A phenylalanine on one of the target's helices sits near the edge of a beta strand, offering a nonpolar ring in a site otherwise rich in charged side chains. The target is an exosome protein from Thermoprotei, possibly a single domain of it, and the binder is a 74-residue miniprotein. Nothing here is measured: every structure and every effect on binding comes from a prediction model.

Target sequence: MIRIHELEITTHCHATEDCSKVLKAIFNIVPPSLRDRIEVHKQLLHGYYGNEIVVYTVKVKDQADEILSYLASKLSDSEKAILSATLDLRYDHRTNKLYLRINKQEAFKDNIILYDSDDIVKITLSFKHSRGIKRVREYLREKGLIK

Starting binder: NPNIKPIYYMKGNVLALLQIDDEGAQIFINLLDEYAKIKRTKFVPKRKFKSDEEAKAEARKMLRAFDAEVQAAQ

Predicted complex (target, then binder):
Amino acid sequence: MIRIHELEITTHCHATEDCSKVLKAIFNIVPPSLRDRIEVHKQLLHGYYGNEIVVYTVKVKDQADEILSYLASKLSDSEKAILSATLDLRYDHRTNKLYLRINKQEAFKDNIILYDSDDIVKITLSFKHSRGIKRVREYLREKGLIK
Amino acid sequence: NPNIKPIYYMKGNVLALLQIDDEGAQIFINLLDEYAKIKRTKFVPKRKFKSDEEAKAEARKMLRAFDAEVQAAQ
Repeated sequence: MIRIHELEITTHCHATEDCSKVLKAIFNIVPPSLRDRIEVHKQLLHGYYGNEIVVYTVKVKDQADEILSYLASKLSDSEKAILSATLDLRYDHRTNKLYLRINKQEAFKDNIILYDSDDIVKITLSFKHSRGIKRVREYLREKGLIK
Repeated sequence: NPNIKPIYYMKGNVLALLQIDDEGAQIFINLLDEYAKIKRTKFVPKRKFKSDEEAKAEARKMLRAFDAEVQAAQ
């Protein structure tokens, strides 16, 4: 039976952005009851032209199922339909990972909208015990992320 | 590791920042909408905690305490 191993949330705060808003965006993906226990780690990267980019990262194992259930409650029916229809483009069989890319501005506004851009919040689901798009689809349906 | 990257926790509109190095743990508490204004701060010397988990617990304790103060004032 396929199970989630780890959930990772990653996003950037660029030098021109208000990082407090980016922090709000990442915390909005996590249920309010977990926000005082999950850790958002800050890393500073130096870009190609010497500019600084802040990277925020969350990595959770035990709470991953609770975060997935929260995401299922936040996704609209039309977003769930898009996820179901595009699942083969988001799942990497070789690494057994599913990638969700969501709109950073909408996350700040407390909405989960699938979005394909350079400036997004990336959610990575790593699976264990089994693999394959059919089993991942069954798991996501069970969790309510797709119909 | 003498340089530990910052860790954030949040409760309501309150943000906690924890920084741990070889001297100890520095904790900052601020409101998210007043991000530049530190509301509470504490330094815990390294000798006063046995593991990074104790410093994290202190940061979360301060976070919850200040959130409670904010809620009580509303």

That phenylalanine is the target's Phe27. In the starting design, the binder's first strand runs along target residues Arg35 to Lys42 and forms backbone hydrogen bonds with them, while its Tyr8 and Met10 rest on Phe27. A binder helix reaches the target's Asp36 and Glu39. Each variant adds a mutation to the best design so far and is compared with that design.

## Met10 to Trp

The binder's Met10, in the first strand, lies against the target's Phe27 and makes backbone hydrogen bonds with Arg35 and Asp36. With Trp here, computed binding goes down sharply, and the model cannot place the binder with confidence. The rigid double ring is probably too bulky for a space that suits flexible methionine.

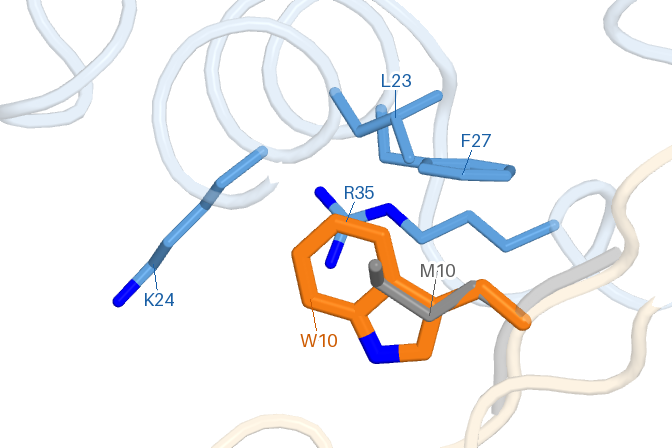
Met10 to Trp near the target's Leu23, Lys24, Phe27 and Arg35, with the old side chain gray, the new one orange and target residues blue. Only one of the repeated predictions is pictured each time, with dashes for its possible hydrogen bonds; the description keeps to bonds found in a majority of the models.

## Tyr9 to Asn

Next door, the binder's Tyr9 covers the target loop from Asp36 to Glu39 and hydrogen bonds to Glu39. The predicted effect of Asn is strongly negative. No reliable pose emerges, likely because a short amide cannot replace the ring's broad surface.

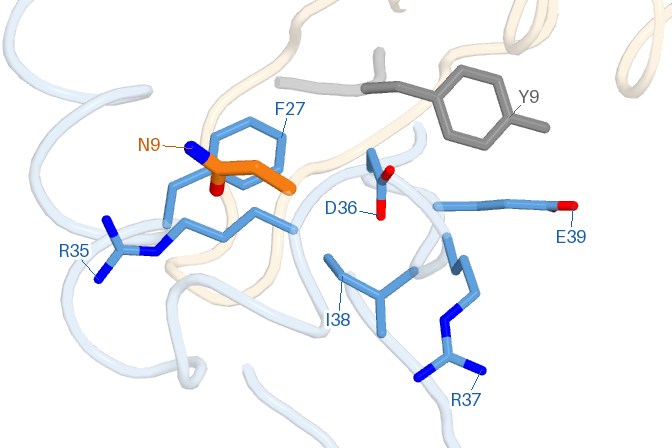
Tyr9 to Asn, with the variant laid onto the earlier pose beside the target's Phe27 and Arg35 to Glu39.

## Leu32 to Met

Leu32, in the binder's third strand, touches Ser20 and Lys24 on a target helix. Met leaves computed binding about level, so Leu stays. The new side chain keeps only the Lys24 contact, while the binder's Arg60 picks up the target's Asp36. Either nonpolar residue seems adequate here.

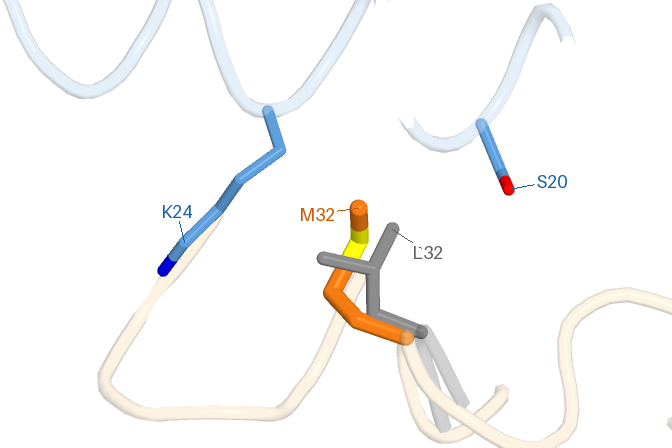
Leu32 to Met beside the target's Ser20 and Lys24.

## Lys11 to Tyr

Lys11, in the binder's first strand, only grazes the target's Asp36. The Tyr variant is less likely to bind, by the model. The ring settles against Asp36 and the binder's Met10 reaches the target's Lys24, but Tyr8 leaves the target's Phe27 and Met10 loses its backbone bond to Arg35. Fitting the ring in may pull the strand out of position.

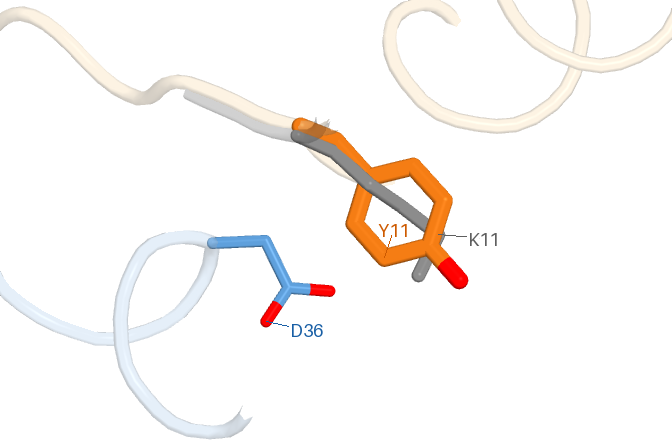
Lys11 to Tyr beside the target's Asp36.

## Leu15 to Pro

In the binder's second strand, Leu15 meets the target's Leu23. Pro sends computed binding far down, and the binder's placement becomes uncertain. Proline lacks a backbone NH and fits poorly within strands, so the damage may be to the binder's own sheet.

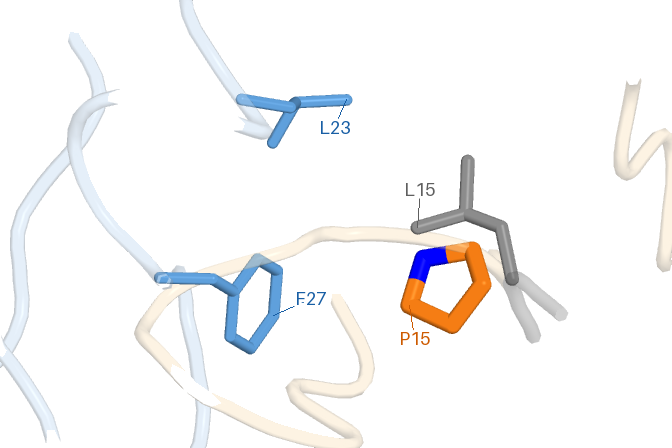
Leu15 to Pro, with the variant laid onto the earlier pose near the target's Leu23 and Phe27.

## Met62 to Arg

Met62 sits in the binder's helix and has no lasting contact with the target. With Arg, the design is much more likely to bind, by the model, and it becomes the best design so far.

Arg62 makes no steady contact either, but the interface adjusts elsewhere. The binder's Met10 gains the target's Lys24, and its Ala36 gains Ser20 and Lys21. The binder's Leu32 lets go of Ser20 and Lys24, and its Tyr35 lets go of Ser20. The effect is presumably indirect, and the contacts do not reveal its cause.

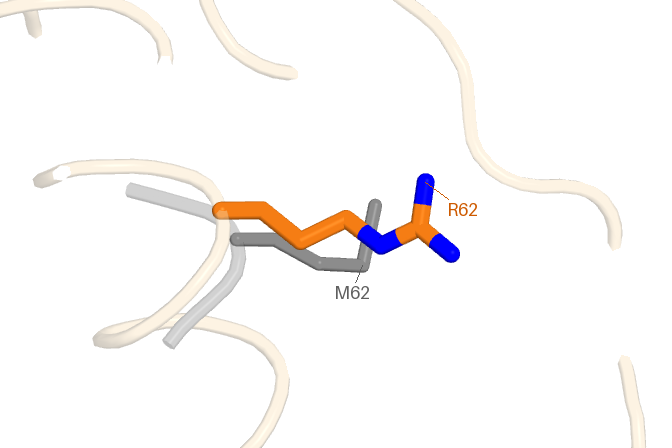
Met62 to Arg, with no target residue close enough to draw.

## Pro6 to Tyr

Pro6, early in the binder's first strand, lies against the target's Lys42 and shares a backbone hydrogen bond with it. For Tyr, the predicted effect is large and negative. The pose shifts and Tyr6 holds no steady contact. The binder's Tyr8 also loses the target's Phe27, and Tyr9 loses Asp36 and Arg37. A large ring apparently does not fit at this end of the strand pairing.

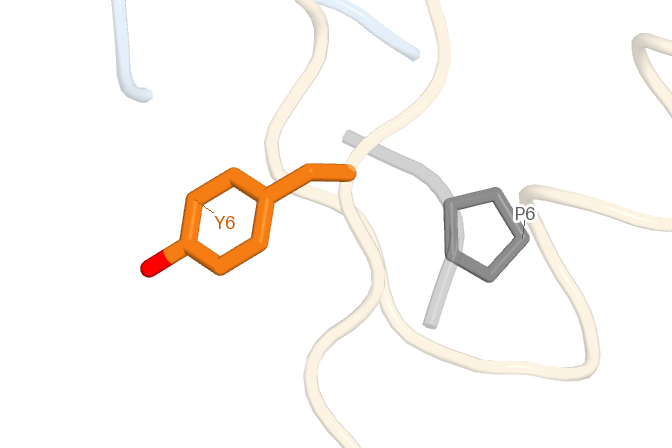
Pro6 to Tyr, with the old binder laid onto the new pose and no target residue close enough to draw.

## Glu34 to Gln

The binder's loop residue Glu34 just brushes the target's Phe108. Gln makes no real difference to computed binding and is not kept. It brushes Phe108 in the same way, suggesting that this peripheral charge matters little.

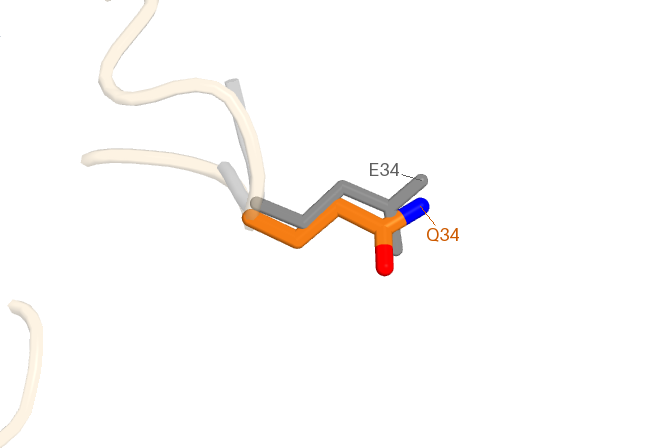
Glu34 to Gln, with no target residue near enough to be shown.

## Tyr35 to Gln

In the same binder loop, Tyr35 now only skims the target's Asp18, Lys21 and Phe108. Computed binding goes up with Gln, and the mutation is carried forward alongside Arg62. Gln35 skims the same residues, so the contacts do not explain the gain. A flexible polar side chain may simply suit this rim better than a ring with little to rest on.

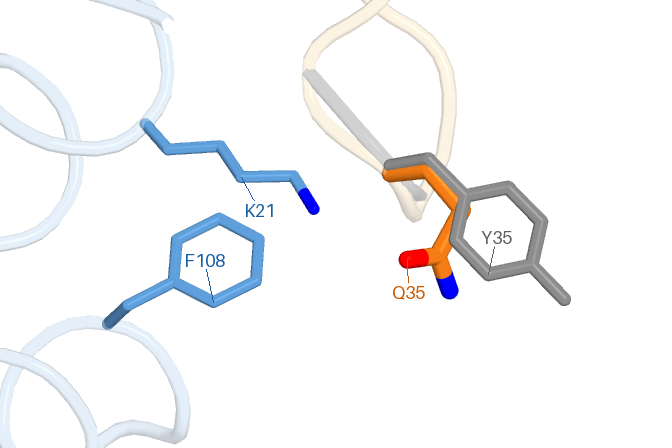
Tyr35 to Gln near the target's Lys21 and Phe108.

## Met10 to Gln

The binder's Met10 now touches the target's Lys24 and Phe27, and its backbone still bonds to Arg35 and Asp36. The predicted effect of Gln is negative. Gln10 keeps those bonds and the Phe27 contact but trades Lys24 for Arg35. The binder's Leu15 regains the target's Leu23, while its Ala36 loses Phe108. Together with the Trp result, this suggests that the spot wants a side chain both slim and nonpolar.

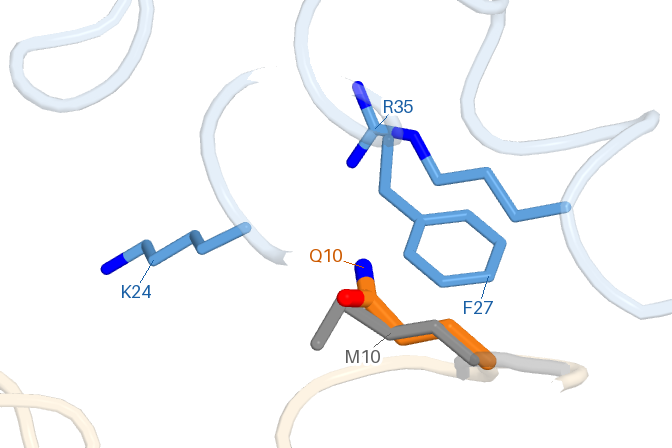
Met10 to Gln among the target's Lys24, Phe27 and Arg35.

## Pro6 to Ser

The binder's Pro6 still holds the target's Lys42 through close contact and a backbone hydrogen bond. Ser makes the design more likely to bind, by the model, and joins the best design so far. Both interactions persist, so no new contact accounts for the result. Serine may relax the strand where proline constrained it, without the bulk of tyrosine.

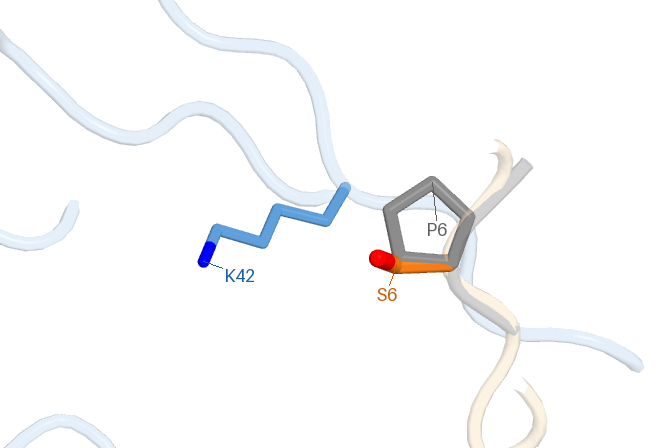
Pro6 to Ser beside the target's Lys42.

## Leu63 to Phe

From the binder's helix, Leu63 leans on the target's Asp36. Computed binding goes down steeply with Phe. The ring still touches Asp36, and the binder's Leu15 reaches the target's Leu23. However, Tyr8 loses the target's Phe27, Tyr9 loses Asp36, and Met10 loses its backbone bond to Arg35. The larger side chain probably wedges the first strand away from the target.

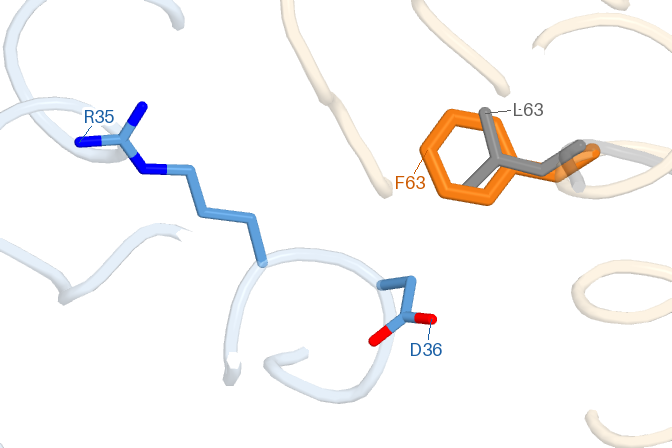
Leu63 to Phe near the target's Arg35 and Asp36.

## Tyr8 to Phe

The binder's Tyr8 nestles among the target's Leu23, Phe27, Val40 and Tyr56, with a backbone hydrogen bond to Val40. The predicted effect of Phe is neutral, and Tyr remains. Phe8 keeps the backbone bond and most neighbors, exchanging its packing against Val40 for Lys42. This largely nonpolar patch seems to need no hydroxyl on the ring.

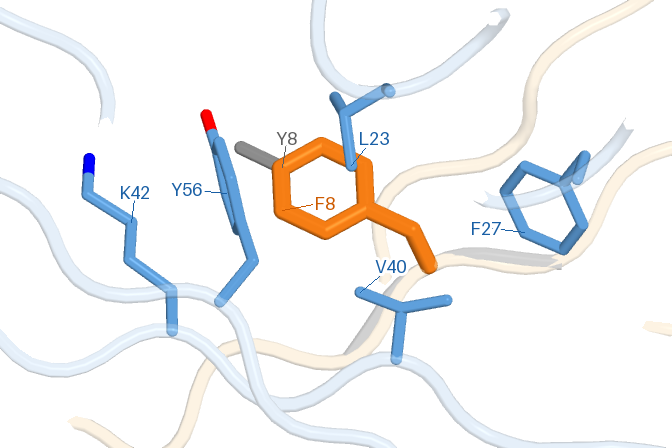
Tyr8 to Phe among the target's Leu23, Phe27, Val40, Lys42 and Tyr56.

## Asn13 to Asp

Asn13, in a binder loop, makes only glancing contact with the target's Lys24. The Asp variant is about as likely to bind, by the model, and is set aside. The contact stays faint, so the added negative charge seems not to pair usefully with the lysine.

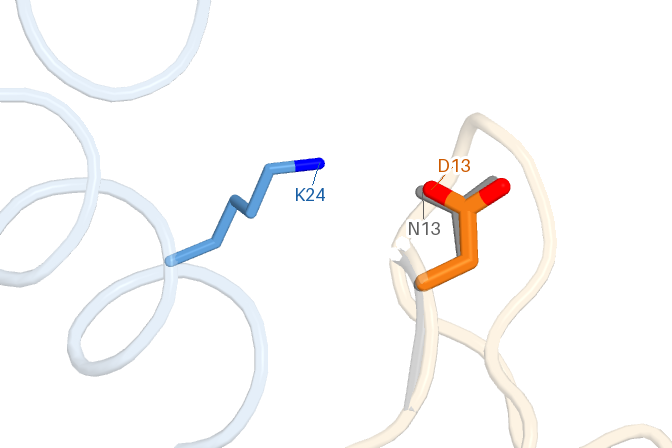
Asn13 to Asp near the target's Lys24.

## Arg64 to Glu

Arg64, in the binder's helix, forms a salt bridge with the target's Asp36. Reversing the charge with Glu leaves computed binding essentially unchanged, and Arg is retained. Glu64 has no steady target contact. The bridge evidently adds little, perhaps because water competes for both charges.

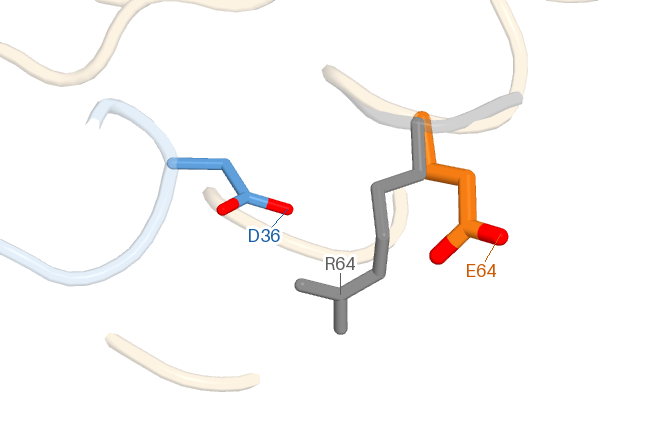
Arg64 to Glu near the target's Asp36.

## Ile7 to Trp

Ile7, in the binder's first strand, sits against the target's Glu39 and His41. With Trp, the design is far less likely to bind, by the model. Trp7 touches the same pair, but the binder's Tyr9 loses the target's Asp36 and Arg37, and Met10 loses its backbone bond to Arg35. The extra bulk seems to lift the far end of the strand.

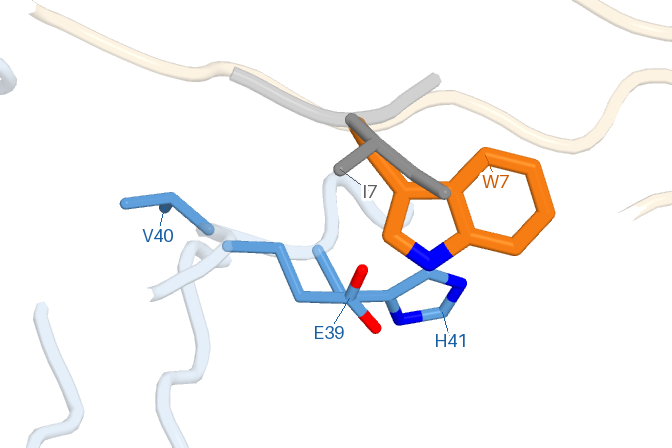
Ile7 to Trp beside the target's Glu39, Val40 and His41.

## Tyr9 to Phe

The binder's Tyr9 still spans the target's Asp36 to Glu39 and hydrogen bonds to Glu39. Computed binding holds steady with Phe, which is not adopted. Phe9 gives up that bond and the Arg37 contact. The binder's Arg60 switches from packing against the target's Asp36 to hydrogen bonding with the backbone of Asp36 and Arg37, and the binder's Glu53 comes near the like-charged Glu39. Given the Asn result, the ring appears to matter more than its hydroxyl.

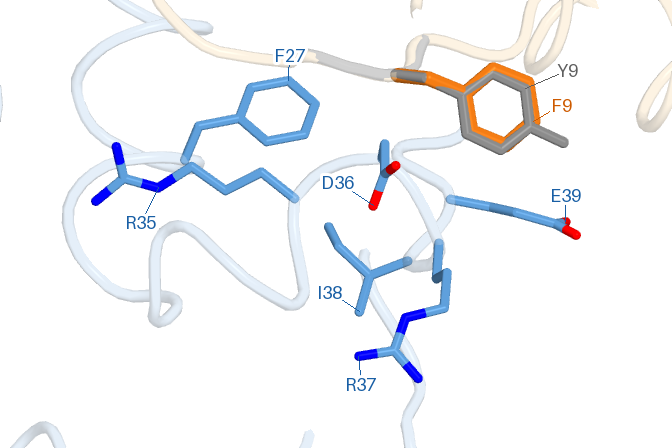
Tyr9 to Phe near the target's Phe27 and Arg35 to Glu39.

## What the target wants

The best design overall carries Met62 to Arg, Tyr35 to Gln and Pro6 to Ser. By the model, it is much more likely to bind than the starting design, and its interface is predicted with confidence.

Final binder: NPNIKSIYYMKGNVLALLQIDDEGAQIFINLLDEQAKIKRTKFVPKRKFKSDEEAKAEARKRLRAFDAEVQAAQ

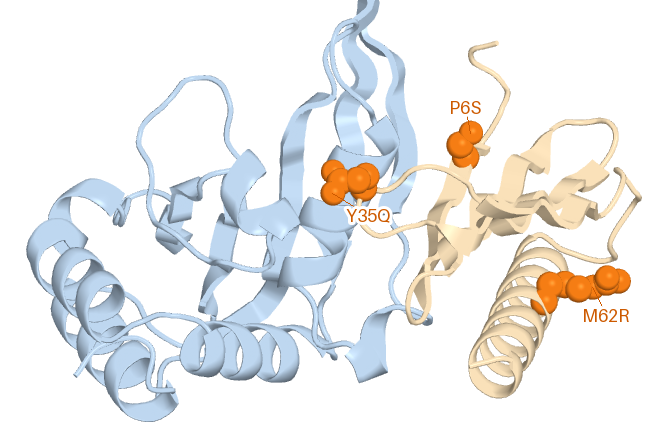
The final complex, with the target pale blue, the binder pale orange and the side chains that differ from the start as orange spheres.

The predictions favor a binder whose residues 6 to 10 form a strand, hydrogen bonded to the target's backbone at Lys42, Val40, Asp36 and Arg35. Along that strand they favor a small residue such as Ser at 6, the compact Ile at 7, aromatic rings at 8 and 9, and flexible, nonpolar Met at 10. Positions 8 and 10 cover the target's Phe27, while position 9 covers the loop from Asp36 to Glu39.

Around this core, the binder's Leu63 rests on the target's Asp36, and its Ala36 meets Ser20, Lys21 and Phe108. Salt bridges join the binder's Lys37, Lys56 and Arg64 to the target's Asp18, Glu39 and Asp36, respectively, though only the last is tested and it appears dispensable. The model also prefers Gln at binder position 35 and Arg at 62, for reasons the contacts leave open.

The predictions disfavor larger rings at binder positions 6, 7, 10, 11 and 63, polar amides at 9 and 10, and proline at 15. Above all, they favor keeping the first strand closely seated, since no contact gained in these variants makes up for loosening it.